Point mutations in a nanobody designed against reactive intermediate/imine deaminase

The target is reactive intermediate/imine deaminase.

Target sequence: MKKAVIRTEKGFLSPSPLSQAVRAGGLIFISGQVPVDSKTRQVVSEEFAVQTRFVLESLKGIMDAAGGSLSQIVKTTVFLTDMSRFEEMNQIYREYFPEEPPARTCIGVKELPRKSQVEMEAIALE

Starting nanobody, numbered sequentially rather than by an antibody scheme: QVQLQESGGGLVQAGGSLRVSCAASGRTLDDYTMAWFRQAPGKEREFLAAMIWPKIPVYGDSVRGRFTISRDYAKNSVDLQLDGLRPEDTAVYYCAAYEGFREKRAAEDFDYWGQGTQVTVSS

In silico complex, binder last:
Amino acid sequence: MKKAVIRTEKGFLSPSPLSQAVRAGGLIFISGQVPVDSKTRQVVSEEFAVQTRFVLESLKGIMDAAGGSLSQIVKTTVFLTDMSRFEEMNQIYREYFPEEPPARTCIGVKELPRKSQVEMEAIALE
Amino acid sequence: QVQLQESGGGLVQAGGSLRVSCAASGRTLDDYTMAWFRQAPGKEREFLAAMIWPKIPVYGDSVRGRFTISRDYAKNSVDLQLDGLRPEDTAVYYCAAYEGFREKRAAEDFDYWGQGTQVTVSS
Repeated sequence: MKKAVIRTEKGFLSPSPLSQAVRAGGLIFISGQVPVDSKTRQVVSEEFAVQTRFVLESLKGIMDAAGGSLSQIVKTTVFLTDMSRFEEMNQIYREYFPEEPPARTCIGVKELPRKSQVEMEAIALE
Repeated sequence: QVQLQESGGGLVQAGGSLRVSCAASGRTLDDYTMAWFRQAPGKEREFLAAMIWPKIPVYGDSVRGRFTISRDYAKNSVDLQLDGLRPEDTAVYYCAAYEGFREKRAAEDFDYWGQGTQVTVSS
């Protein structure tokens, strides 16, 4: 089975050697979404809540382009530069995954691209 | 180029509410950050709120939860609900737009402007 690339302007479009998302083996693998405007390559806001919503909206935009929805996501990985923001992230995150949320890993990291405060990657069913 | 037209201003008693609307034409708003500013006589334009695509709101400190920005995709508009109005809210309210998704709060960062709509709050 060959891999198929998914690309949309509703998600982060990186100049780096990666695909925004890939279909393979009945799954969709979504590259880490950062709260960065693809054209200006700057974070969309200094506010954590705005960054978090932007990342989740980017995941949604990619799933929409794939012909699916957020309910097909089965795994997320959440990267935070400040774990004290964990509960604030949860409050926003549950708006996007209100029922049967995906499996999740959330970890603290030293830094993220463009001084982002949050990044999320995901795996979804086709 | 996007063209912006405000509406909904008027005279209202203190404690009252108004809804101002910013309709866009010429382009869809999908690639724009939209914002509301106001300018009282003798003052600089003050940032009130912005709508980052697709519908992520950001608020200026002075509005303190009294104003609510919202987006109407069907009307291709961005609206500002003004609640709990006070005489010091009297100003011309301006809609502005910038192509991009970065939160910006300074008037000089915005490229497109409406003509403004007057809001007058009487005591």

All structures and outcomes described here are computed, and none rests on a binding measurement.

The first variant, R105Y in CDR3, is disfavored by the calculation relative to the starting design, which remains the reference (the best design so far). Binder R105 forms a salt bridge with target E47, whereas the tyrosine variant cannot be placed reliably on the target. Removing a positive charge opposite this acidic loop residue is a plausible cause.

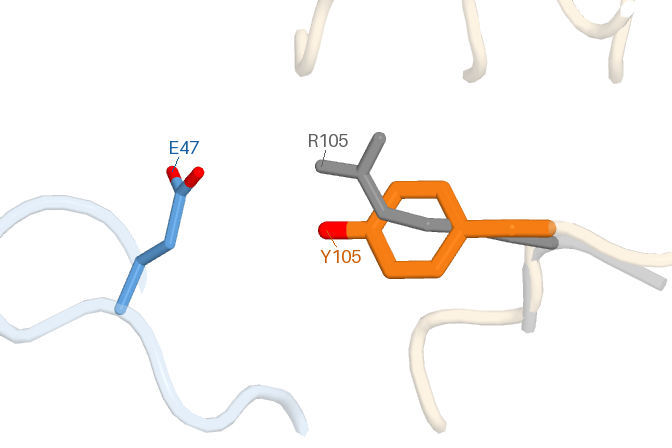
R105Y beside target E47, with the old side chain in gray, the new one in orange and the target residue in blue. In every panel, a dashed line is a polar contact in that particular model; the text counts only contacts that most of the models share.

K55R+R105Y adds a CDR2 mutation to the same tyrosine substitution, and the calculation disfavors the pair. In the reference, binder K55 only grazes target E57. The variant has no dependable binding mode, so the contribution of R55 cannot be read, beyond its failure to compensate for R105Y.

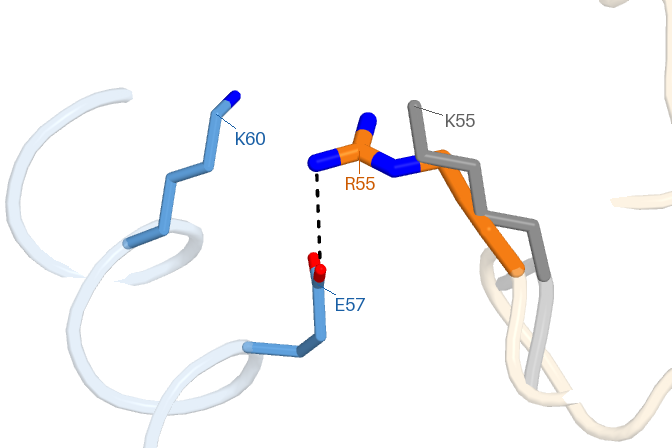
K55R with target E57 and K60.

F101P, in CDR3, is favored and becomes the reference. Binder F101 rests against target D37 and F54 and makes a backbone hydrogen bond to D37. Proline lacks the amide hydrogen for such a bond, but it retains both packing partners and also reaches target V44. Next door, binder R102 gives up a hydrogen bond to the target V43 backbone and a salt bridge with target E46. The fit of the compact ring, perhaps aided by a stiffer loop, appears to outweigh these losses.

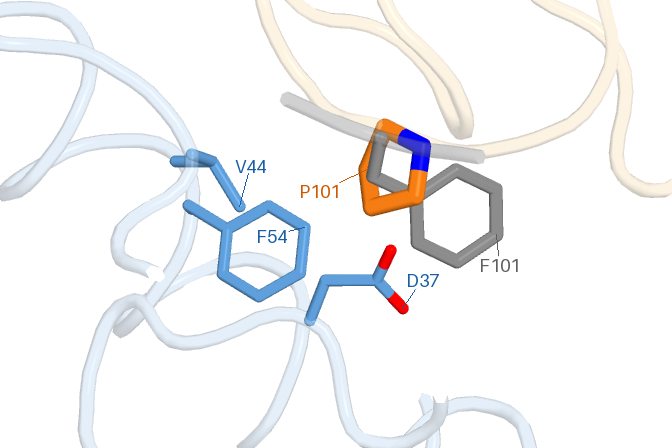
F101P with target D37, V44 and F54.

W53M+P101Y, which alters both CDR2 and CDR3, is strongly disfavored. Binder W53 has only glancing contact with target E9, K10 and F54, while P101 is seated among target D37, V44 and F54. That makes the proline the likelier loss, but no credible complex emerges and the two effects cannot be separated.

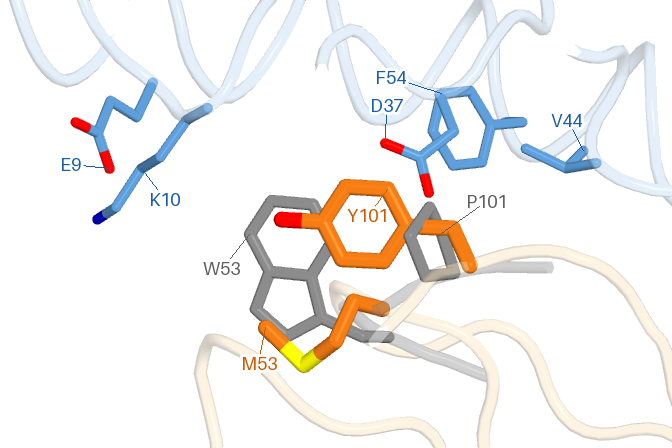
W53M+P101Y with target E9, K10, D37, V44 and F54.

With V58I+P101E, the calculation again strongly disfavors the variant, and its position on the target is uncertain. Binder V58, in CDR2, lies just within reach of target V50. Glutamate at position 101 would bring a negative charge next to target D37 and the nonpolar V44 and F54, a probable mismatch, although V58I may also contribute.

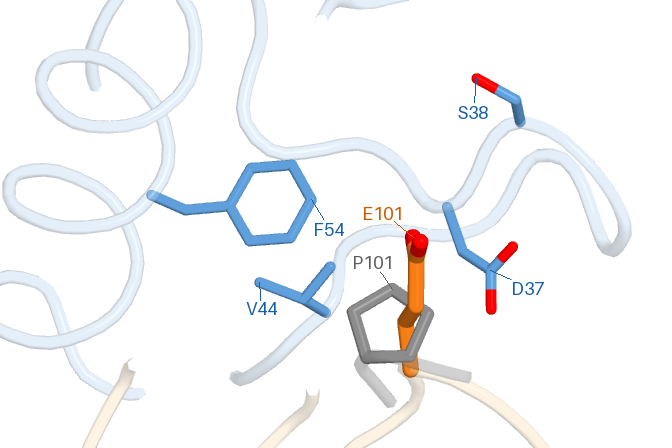
P101E with target D37, S38, V44 and F54.

The CDR2 pair W53L+K55R is favored by the calculation, and both mutations enter the reference. Binder L53 stays peripheral, brushing target F54 but no longer E9 or K10. Where lysine hardly reached target E57, R55 forms a salt bridge with it, despite the nearby positive charge of target K60. In CDR3, binder R105 loses its salt bridge with target E47, and binder E103 is no longer close to that acid. The longer reach of arginine toward the target helix could explain the gain, but neither mutation is tested alone.

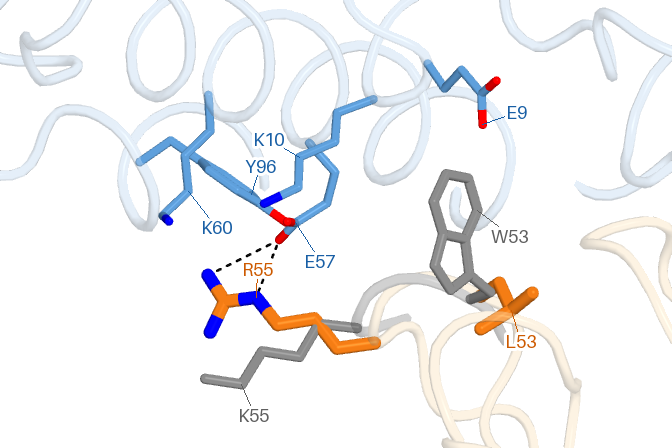
W53L+K55R with target E9, K10, E57, K60 and Y96.

E103D shortens a CDR3 side chain by one methylene group; it is favored and carried forward. Like glutamate, D103 hydrogen-bonds backbone to backbone with target V44, and it both touches and hydrogen-bonds to target S45. Its charge sits near target E47, but the salt bridge from binder R105 to E47 returns, and binder R55 now lies against target K60. Since the existing bonds at position 103 are unchanged, the benefit may come from how the shorter residue lets the rest of the interface settle.

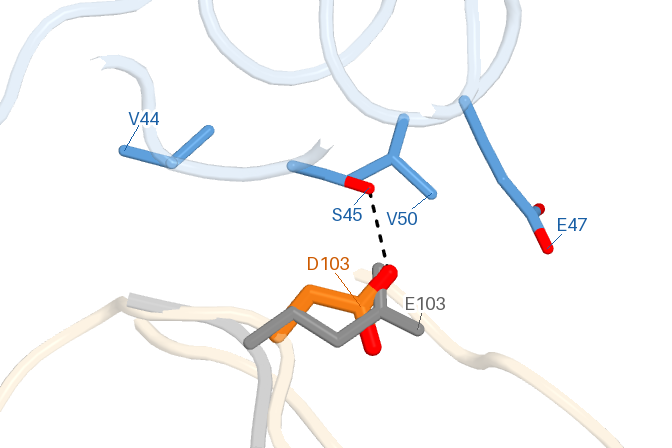
E103D with target V44, S45, E47 and V50.

I56V, in CDR2, is disfavored against this new reference. Binder I56 spans V50, R53 and F54 on the target helix, whereas valine, one carbon smaller, reaches only V50 and R53. Binder V58 gains contact with target V50, which apparently does not make up for the lost nonpolar contact with F54.

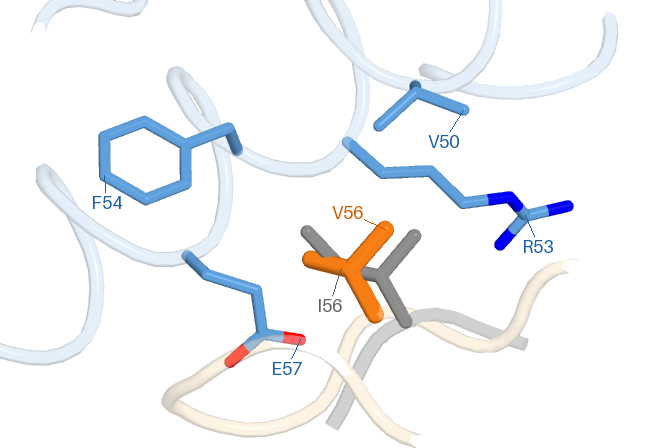
I56V with target V50, R53, F54 and E57.

Combining two CDR3 mutations as P101L+R105Y gives a strongly disfavored variant. It removes both the proline lodged against target D37, V44 and F54 and the arginine paired with target E47. The modelled complex is too uncertain to show what either replacement does.

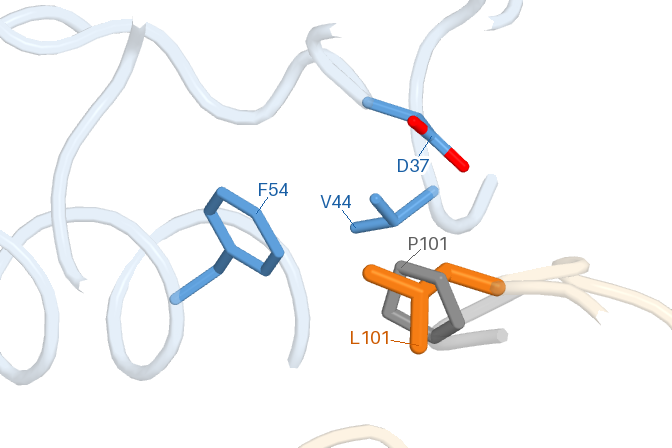
P101L with target D37, V44 and F54.

When R105Y is made alone in the current reference, the calculation strongly disfavors it. Once more, tyrosine cannot supply the salt bridge to target E47, and no trustworthy arrangement is found. Arginine may also offset the repulsion between binder D103 and target E47. The bridge is probably not the whole explanation, because W53L+K55R is favored with the arginine present but unpaired.

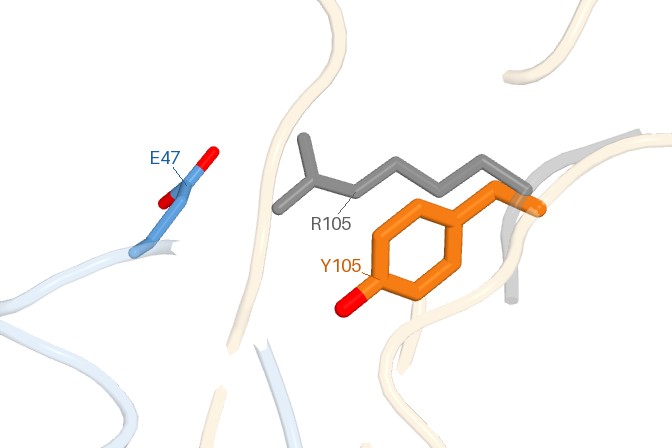
R105Y with target E47, the variant being laid onto the pose of the earlier design.

I56V+R105Y is likewise strongly disfavored. It trims the side chain facing target V50, R53 and F54 and removes the charge facing target E47. No contacts can be assigned with confidence, but the outcome agrees with those of the two single mutations.

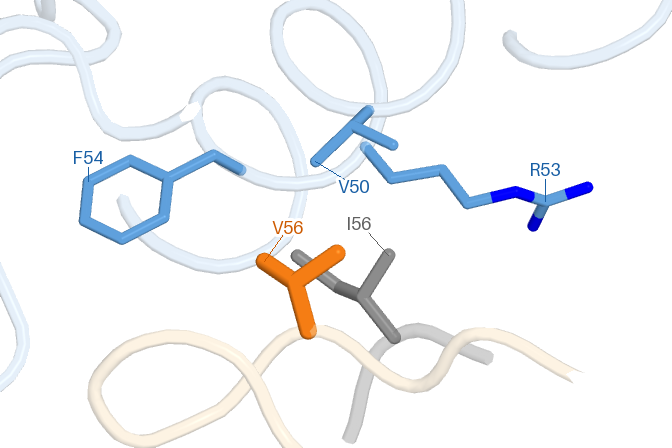
I56V with target V50, R53 and F54.

P101L on its own is strongly disfavored by the calculation. Of the three target partners of proline, leucine keeps only D37, losing V44 and F54, and binder P54 also parts from target F54. Nonpolar character alone thus seems insufficient here, and the shape or backbone restraint of proline probably matters.

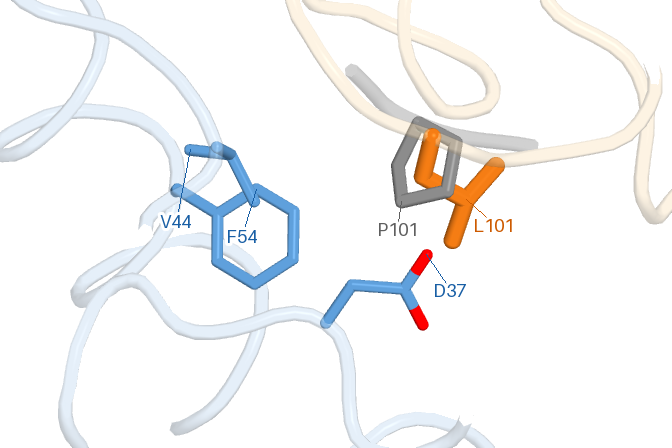
P101L with target D37, V44 and F54.

For I56V+P101L, the calculation disfavors the variant, though by less than it does P101L alone. Binder V56 again misses target F54, while L101 now contacts target D37 and F54 and makes a backbone hydrogen bond to D37, still without reaching V44. Binder I52 gains contact with target F54, and binder D31 forms a salt bridge with target K39 while approaching the like-charged E9. Binder P54 loses target F54 and E57, and binder R55 no longer leans on target K60. This rearrangement may soften the cost of leucine, suggesting that the mutations are not additive.

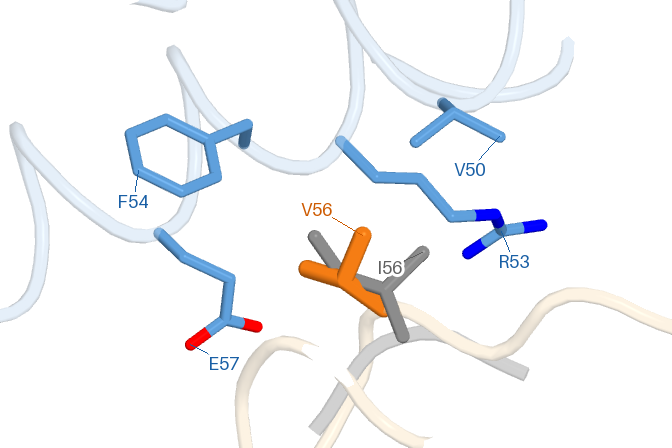
I56V with target V50, R53, F54 and E57.

I56F places an aromatic ring in CDR2 and is strongly disfavored. Binder F56 keeps target V50 and R53 but exchanges F54 for E57. Binder R55 loses its packing against target E57 and K60, and binder R102 loses a hydrogen bond to target Q42. Both the smaller and the larger replacement at position 56 lose target F54, which suggests that isoleucine has the appropriate size and shape.

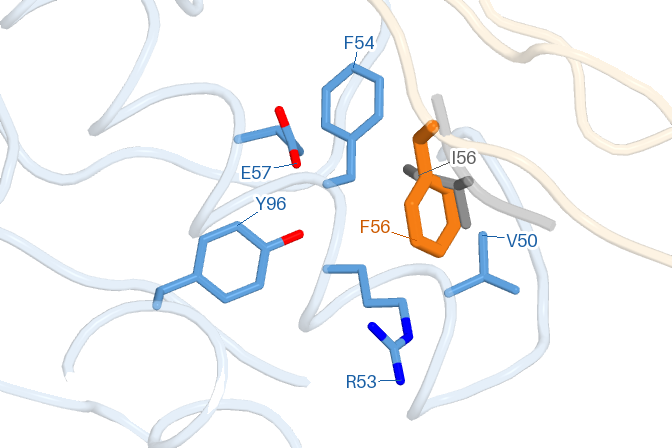
I56F with target V50, R53, F54, E57 and Y96.

L53F, also in CDR2, is disfavored. Leucine and phenylalanine each make only marginal contact with target F54, so the direct contacts do not explain the result. The neighboring binder P54 loses its contact with target F54, pointing to a possible indirect effect on the loop.

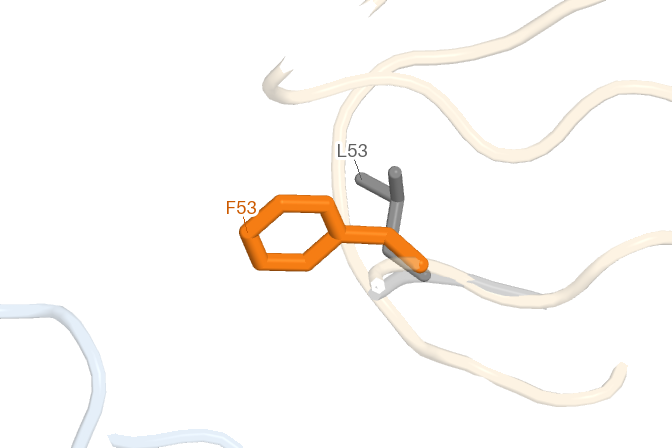
L53F, with no target residue near enough to be drawn.

The best design overall carries W53L+K55R+F101P+E103D. The calculation strongly favors it over the starting nanobody, and its interface is predicted with moderate confidence.

Final nanobody: QVQLQESGGGLVQAGGSLRVSCAASGRTLDDYTMAWFRQAPGKEREFLAAMILPRIPVYGDSVRGRFTISRDYAKNSVDLQLDGLRPEDTAVYYCAAYEGPRDKRAAEDFDYWGQGTQVTVSS

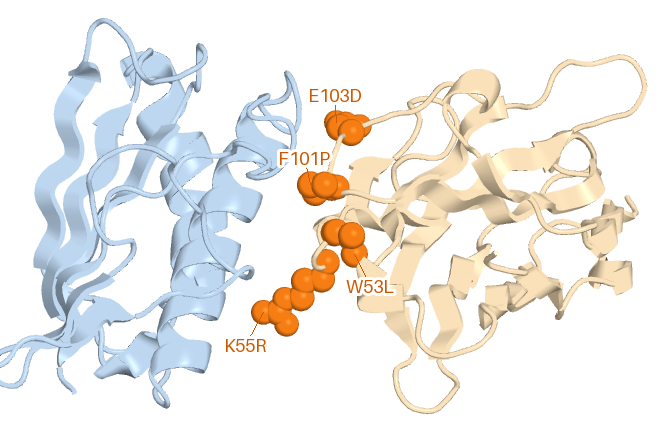
The whole final complex, with the target in pale blue, the binder in pale orange and the side chains that differ from the start as orange spheres.

Against this target, the predictions favor a binder that engages both the helix bearing V50 to K60 and the loop running from D37 to E47. On the helix, they favor isoleucine at binder position 56 against target V50, R53 and F54. Beside it, the best design has P54 against target F54 and E57 and arginine at 55 paired with E57, the latter supported only together with leucine at 53. On the loop, they favor proline at binder position 101, bridging target D37 and V44 to F54, a short aspartate at 103 bonded to target V44 and S45, and arginine at 105 opposite target E47. Binder R102 adds a hydrogen bond to target Q42, although, like P54, it is never varied. The changes predicted to be worth avoiding are tyrosine at 105, valine or phenylalanine at 56, phenylalanine at 53 and leucine at 101, while tyrosine and glutamate at 101 are suspect on the evidence of double mutants only.